Student: The target is a DUF306 domain-containing protein from Photobacterium.

Target sequence: MKKILLSTLLLTSLLTGCSSSPKDAAALPSTWAVMAIDGHSEPVDALPKQPELVIDNNLTVTYHGCNTLKGKLTLTGPNLLTKNLASTRKMCIQNEQAIVDGFVKRMLTGPSDYLVNQNTLIISSERHTVTFKKVK

Starting minibinder sequence: DPERFVRLLYEFDAGLERIAAEARTNEERERRMRAHLDRFVAENGIDRNFAQLLGRKMAKAFERAVREAAAQ

This is the structural model for those sequences.
């Protein structure tokens, strides 16, 4: 009991640092290709087409995978979530397509941490991370 | 460099998973996860913003491990 409380106190000191800046939010509007899930590119490489996440200047997000997801991003400090996330319900030919769509849907539903560094977008939840590359 | 971020995230998360599986107490988990973060940031020249994201990942991994240990 006391040891758990002590550990929790130490962890809260790590959480006091805000990471996402206004510059990260300003860089979100773009087209982002899914590159890796949890550090693994193989699930994405197996797909017939690299799925894409499109974020416009109004923070409307549209994901193009096997299914299409659409909603409005809300940004709060280092976190994002998508309100009213809608999805098509196609049967995916490859199981990997459904798996990748599922990870992206979870990340967008949020709240998820995000970071933008030049051509890289990272969205991270409690258990999983999706990495994106900006499309030229 | 997107490929660098992919590699670093994989390596960092693998370290957290190893510590969660090997450590026998929450005190050991916390100590080793903190050390892993500090060494990883120093060894890979990780900037402040990415280090803060890794720190939040570490904190979430620790909380999950504590919950799982309490459920045994």
């Amino acid at each position: 009991m006391k040891k758990i409380l002590l550990s929790t106190l130490l962890l809260t000191s790590l959480l006091t640092g805000c990471s996402s800046s206004p510059k990260d939010a300003a860089a979100l509007p773009s087209t982002w290709a899914v590159m890796a899930i949890d550090g693994h590119s193989e699930p994405v490489d197996a797909l017939p087409k690299q799925p894409e996440l499109v974020i416009d200047n109004n923070l409307t997000v549209t994901y193009h995978g096997c299914n299409t997801l659409k909603g409005k991003l809300t940004l709060t400090g280092p976190n994002l979530l998508t309100k009213n996330l809608a999805s098509t319900r196609k049967m995916c030919i490859q199981n990997e397509q459904a798996i990748v769509d599922g990870f992206v849907k979870r990340m967008l539903t949020g709240p998820s941490d995000y970071l933008v560094n030049q051509n890289t977008l990272i969205i991270s939840s409690e258990r999983h991370t999706v990495t994106f590359k900006k499309v030229k | 460099d997107p490929e660098r971020f992919v590699r670093l995230l994989y390596e960092f998360d693998a370290g957290l998973e190893r510590i969660a599986a090997e450590a026998r107490t929450n005190e050991e988990r916390e100590r080793r996860m903190r050390a892993h973060l500090d060494r990883f940031v120093a060894e890979n020249g990780i900037d402040r913003n990415f280090a803060q994201l890794l720190g939040r990942k570490m904190a979430k991994a620790f909380e999950r491990a504590v919950r799982e240990a309490a459920a045994q």

Tutor: All structures here are computed, and the effects on binding are predicted from them rather than measured.

Student: Is the effect of changing binder asparagine 49 to tyrosine on affinity positive, negative, or null?

Tutor: Negative, by prediction. Asn49, on the binder's third helix, only grazes target Ser19 and Leu115. The mutant cannot be placed reliably on the target, so crowding by the larger ring is only a guess. The starting design remains the template, meaning the best design so far, on which each mutant is built.

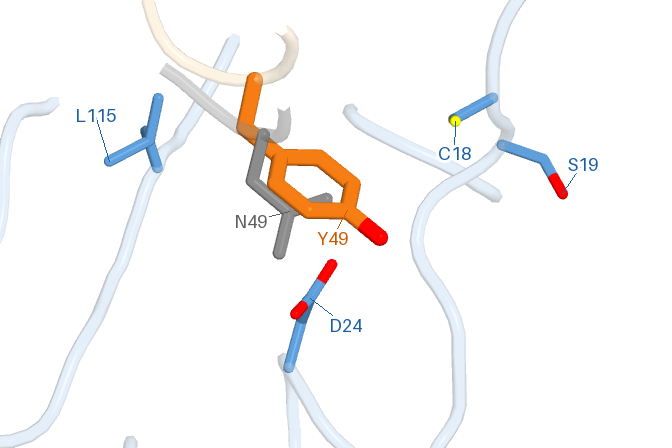
Binder asparagine 49 to tyrosine, with the old side chain gray, the new one orange, and target Cys18, Ser19, Asp24 and Leu115 blue. Each close-up shows one of several predicted models, with close polar atoms joined by dashes; some don't hold up in repeat predictions, and the text doesn't count them.

Student: Is the mutant with phenylalanine 5 to asparagine and glutamine 52 to serine a downgrade from the template?

Tutor: No, it is predicted to be essentially a lateral move, and the template stays. On the binder's first helix, Phe5 rests against target Asn117, Thr120 and Ile122. Asn5 touches only Thr120 but hydrogen-bonds to it, which may offset the lost packing. Binder Ser52 gives up only glancing contacts.

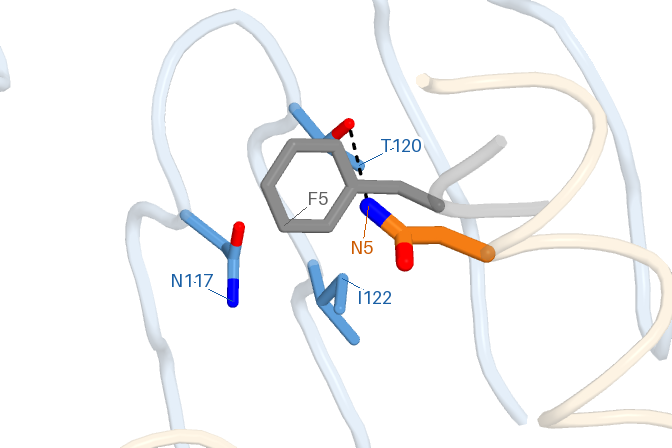
Binder phenylalanine 5 to asparagine, beside target Asn117, Thr120 and Ile122.

Student: Is glutamate 68 to alanine something I'd regret ordering, binding-wise?

Tutor: Not really; predicted binding is about the same. Binder Glu68 forms a salt bridge with target Arg127 that alanine cannot make, so this pair seems to add little, perhaps because water competes for both charges. The template keeps glutamate.

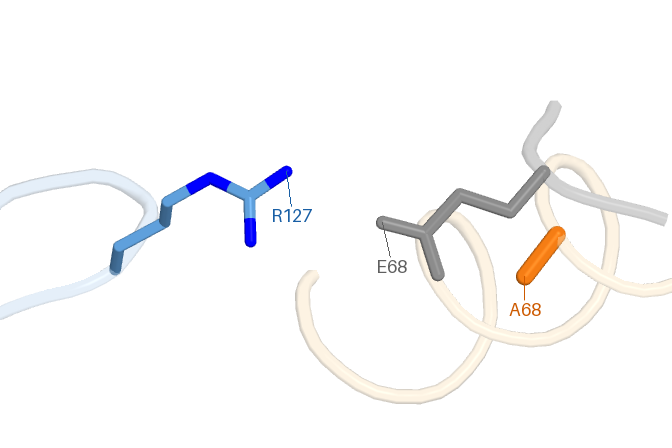
Binder glutamate 68 to alanine, beside target Arg127.

Student: Are lysine 57 to alanine and glutamate 63 to glutamine together favourable or unfavourable for binding?

Tutor: Strongly unfavourable in the prediction, so neither is kept. Binder Lys57 hydrogen-bonds to target Ser124 and Thr129, while binder Glu63 has no consistent partner. Losing the lysine's reach to those hydroxyls is the likelier cause, but the substitutions come together and the mutant's placement is uncertain.

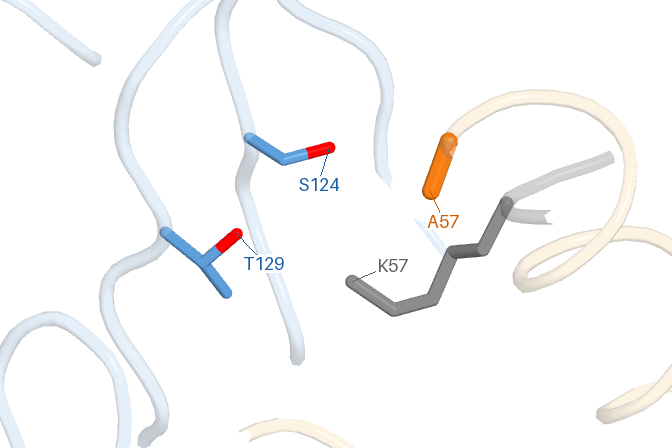
Binder lysine 57 to alanine, with target Ser124 and Thr129.

Student: Does lysine 60 to glutamate improve affinity for the target?

Tutor: No, predicted affinity drops sharply, and lysine stays. Binder Lys60 forms a salt bridge with target Asp113 and lies against target Glu126. The mutant has no dependable bound structure, but a negative charge placed between two acidic residues would plausibly turn attraction into repulsion.

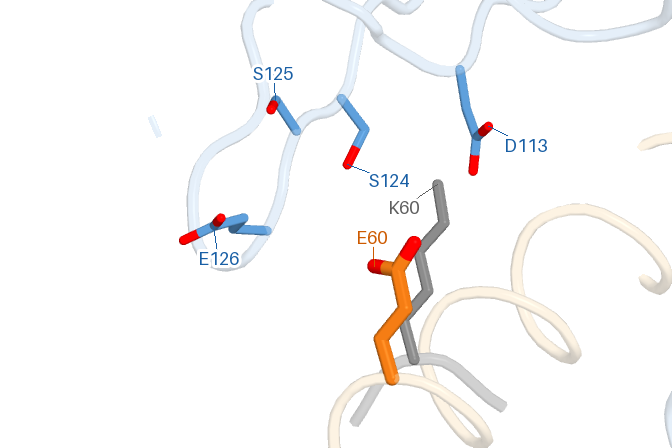
Binder lysine 60 to glutamate, with target Asp113, Ser124, Ser125 and Glu126.

Student: Is complex formation favoured or disfavoured by glutamate 3 to tryptophan plus phenylalanine 5 to tryptophan?

Tutor: Disfavoured, as modelled, so both are dropped. Binder Trp3 keeps target Met35 and adds Ser41. Binder Trp5 keeps target Thr120 but loses Asn117 and Ile122, and binder Leu9 leaves target Thr129. The bulkier ring may sit poorly on these strands, though either substitution could be responsible.

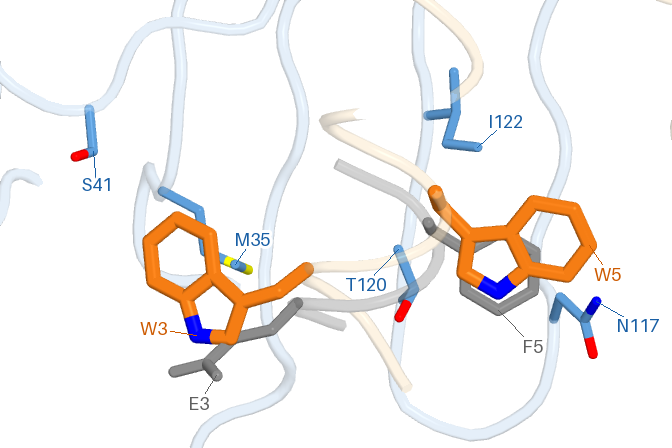
Binder phenylalanine 5 and glutamate 3 to tryptophan, with target Met35, Ser41, Asn117, Thr120 and Ile122.

Student: Is the effect of leucine 53 to phenylalanine positive, negative, or null?

Tutor: Positive, with a large predicted gain in affinity. Leu53, on the binder's third helix, touches target Leu115 and Ile122. Phe53 keeps both and extends to target Asp113, Tyr114 and Ser124. Binder Phe50 also gains target Leu115, although binder Leu9 loses target Thr129. The flat ring probably covers this partly hydrophobic face of the strands more fully. This mutant becomes the template.

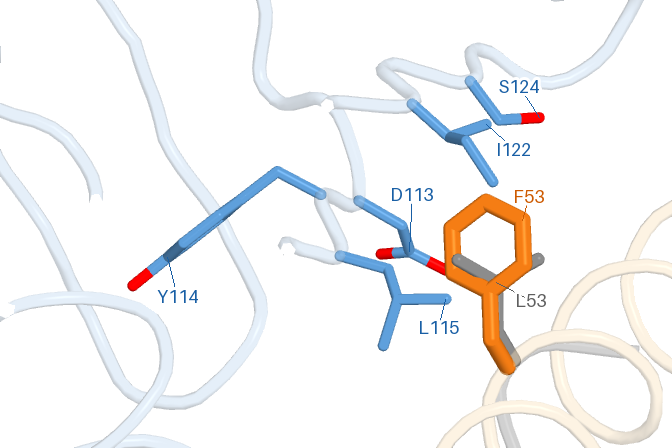
Binder leucine 53 to phenylalanine, with target Asp113, Tyr114, Leu115, Ile122 and Ser124.

Student: Should phenylalanine 53 to tyrosine be considered a downgrade?

Tutor: Yes, a large predicted downgrade, so Phe53 stays. Tyrosine hydrogen-bonds to target Ser124 but loses Tyr114, and binder Lys57 loses its own bond to that serine. The added hydroxyl may compete with the lysine and shift the ring, so a new hydrogen bond need not be a net gain.

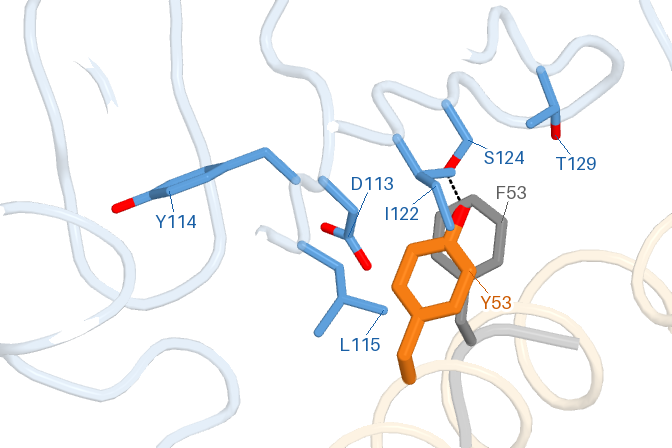
Binder phenylalanine 53 to tyrosine, with target Asp113, Tyr114, Leu115, Ile122 and Ser124.

Student: Would I regret ordering tyrosine 10 to arginine with alanine 59 to methionine?

Tutor: No, binding is predicted to improve, and both enter the template. Binder Tyr10 lies against Gly39 and His40 in a target loop. Arg10 gives up His40 but adds a hydrogen bond to the backbone of Gly39. Binder position 59 has no stable target contact before or after in this comparison, so arginine is the likelier contributor, though it is not isolated.

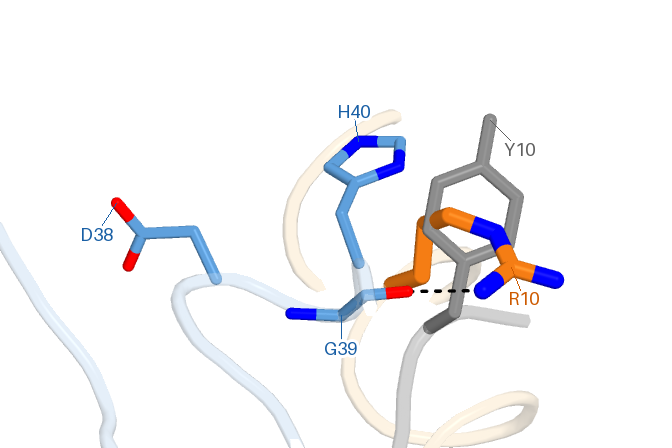
Binder tyrosine 10 to arginine, with target Asp38, Gly39 and His40.

Student: Is arginine 10 to glutamine favourable or unfavourable?

Tutor: Unfavourable for predicted binding, so arginine stays. Binder Gln10 still touches target Gly39 but lacks the backbone hydrogen bond. This suggests that the loop suits a long hydrogen-bond donor.

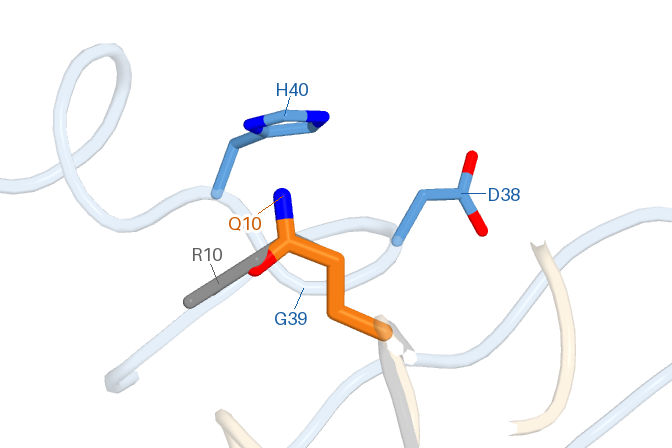
Binder arginine 10 to glutamine near target Asp38, Gly39 and His40, with the old binder overlaid on the new pose.

Student: Do proline 2 to valine and phenylalanine 53 to tryptophan improve affinity?

Tutor: No, computed affinity falls steeply, and the template stands. Binder Val2 keeps target Met35 and Lys133 and adds Thr120, but binder Trp53 loses target Asp113 and Tyr114. Binder Glu3 and Val6 also leave target Met35, and binder Lys57 loses its bond to target Ser124. Either substitution could be unsettling the fit.

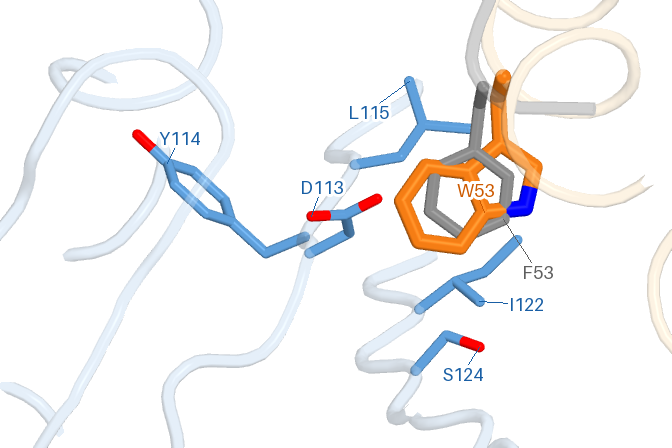
Binder phenylalanine 53 to tryptophan, with target Asp113, Tyr114, Leu115, Ile122 and Ser124.

Student: Is the complex favoured or disfavoured when phenylalanine 53 to tryptophan comes with glutamate 68 to aspartate?

Tutor: Heavily disfavoured in the prediction, so neither is kept. Binder Trp53 again loses target Asp113 and Tyr114, and the shorter binder Asp68 hardly reaches target Arg127. Since alanine at 68 is tolerated and both Trp53 mutants fare badly, the oversized ring is the probable cause.

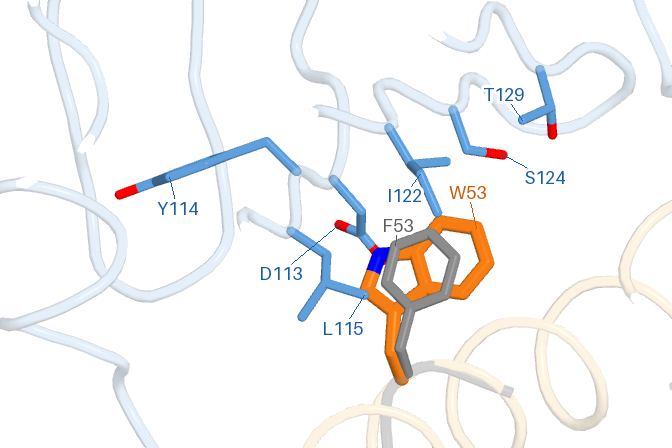
Binder phenylalanine 53 to tryptophan near target Asp113, Tyr114, Leu115 and Ile122, with the old binder overlaid on the new pose.

Student: Is the effect of valine 6 to isoleucine plus asparagine 49 to glutamine positive, negative, or null?

Tutor: Roughly null for predicted affinity, leaving the template unchanged. Binder Ile6, like valine, touches target Met35, Ala36, Gly39 and Thr131. In this template binder Asn49 hydrogen-bonds to target Asp24, and Gln49 adds bonds to target Asn117 and the Val116 backbone. However, binder Asp47 loses its bond to Asn117, and binder Pro2 and Glu3 leave Met35, so gains and losses may cancel.

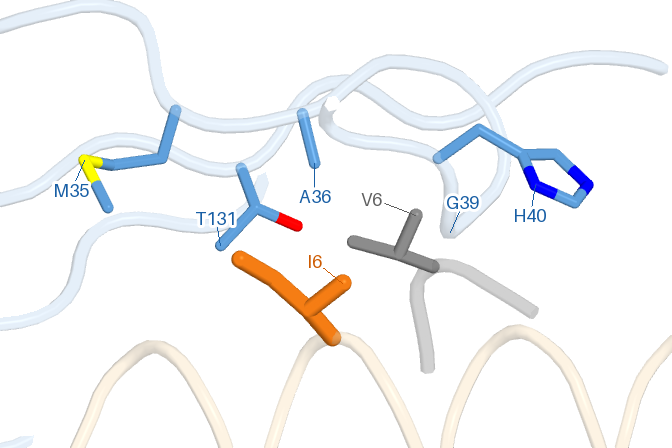
Binder valine 6 to isoleucine, with target Met35, Ala36, Gly39, His40 and Thr131.

Student: Does glutamate 3 to aspartate with phenylalanine 50 to tyrosine count as a downgrade?

Tutor: Yes, a severe one by prediction, and it is set aside. Binder Asp3 still touches target Met35, and binder Tyr50 still touches target Leu115, so the contacts do not explain the drop.

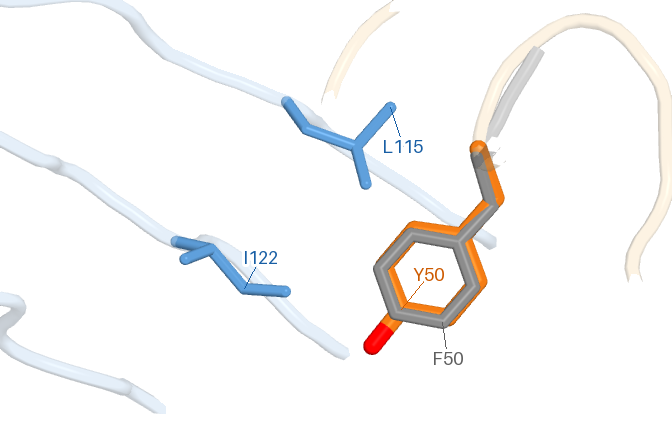
Binder phenylalanine 50 to tyrosine near target Leu115 and Ile122, with the old binder overlaid on the new pose.

Student: Would I regret ordering glutamate 3 to tyrosine with arginine 67 to asparagine?

Tutor: Probably; binding is expected to get much worse, so the template stays. Binder Tyr3 keeps target Met35, but Asn67 cannot make the arginine's salt bridge with target Glu126, and binder Arg64 stops resting against that glutamate. A looser hold on this loop is plausible, though position 3 may share the blame.

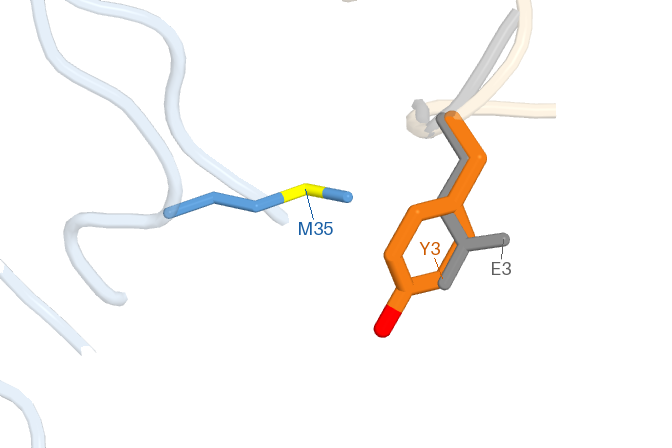
Binder glutamate 3 to tyrosine near target Met35, with the old binder overlaid on the new pose.

Student: Are leucine 9 to asparagine and phenylalanine 50 to valine favourable or unfavourable?

Tutor: Unfavourable, as computed, and neither is kept. Binder position 9 trades target Ile122 for Thr129, while binder Val50 still reaches target Leu115. Binder Asp47 also loses its bond to target Asn117. Both substitutions shrink the nonpolar surface facing the hydrophobic patch, which may explain the loss.

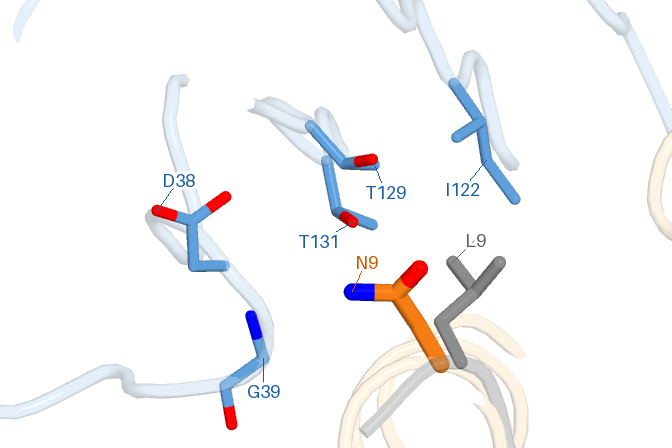
Binder leucine 9 to asparagine, with target Asp38, Gly39, Ile122, Thr129 and Thr131.

Student: Do phenylalanine 5 to aspartate and arginine 64 to valine improve affinity?

Tutor: Yes, predicted affinity improves, and both join the template. Binder Asp5 hydrogen-bonds to target Asn117 and Thr120, and binder Phe50 picks up target Ile122, which Phe5 no longer covers. Binder Val64 still touches target Glu126, giving up a backbone hydrogen bond but removing a positive charge beside target Arg127. Better polar matching or reduced repulsion could each help, although binder Glu63 and Arg67 now sit near like charges on the target.

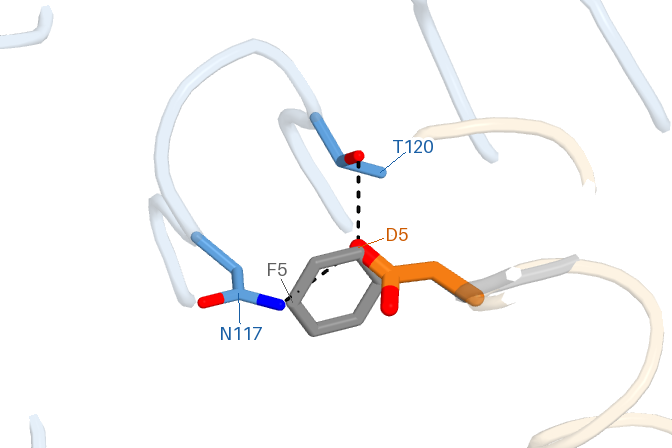
Binder phenylalanine 5 to aspartate near target Asn117 and Thr120, with the old binder overlaid on the new pose.

Student: Is complex formation favoured or disfavoured by histidine 36 to phenylalanine with asparagine 49 to aspartate?

Tutor: Neither; it is predicted to be about the same, so the template holds. Position 36, on the binder's second helix, makes no lasting target contact either way. Binder Asp49 replaces faint contacts with a salt bridge to target Lys23, which apparently adds little.

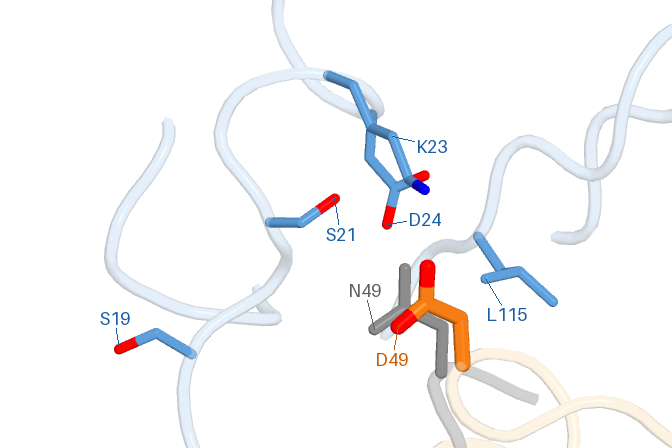
Binder asparagine 49 to aspartate, with target Ser19, Ser21, Lys23, Asp24 and Leu115.

Student: Which design is best overall?

Tutor: The current template, which has a confidently modelled interface and is predicted to bind far better than the start. It carries phenylalanine 5 to aspartate, tyrosine 10 to arginine, leucine 53 to phenylalanine, alanine 59 to methionine and arginine 64 to valine. In this complex, binder Met59 does reach target Leu11 and Leu15.

Final sequence: DPERDVRLLREFDAGLERIAAEARTNEERERRMRAHLDRFVAENGIDRNFAQFLGRKMMKAFEVAVREAAAQ

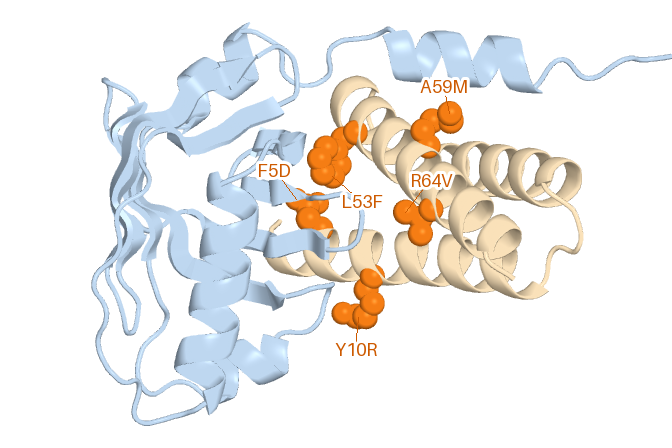
The whole final complex, with the target pale blue, the binder pale orange, and side chains that differ from the start as orange spheres.

Student: What does this target want from a binder?

Tutor: The predictions favour hydrophobic cover over target Leu115 and Ile122, above all from phenylalanine at binder position 53. Binder Phe50 and Leu9 appear to support it, though that evidence comes from paired substitutions. Around this patch, they favour binder Lys60 against target Asp113, and probably binder Lys57 near target Thr129 and binder Arg67 against target Glu126.

On the binder's first helix, they favour a long donor, Arg10, for the backbone of target Gly39. A small hydrogen-bond acceptor at binder position 5 does well together with uncharged valine at 64.

They argue against tyrosine or tryptophan at binder position 53, tyrosine at 49 and a negative charge at 60, while salt bridges from binder positions 49 and 68 make little predicted difference.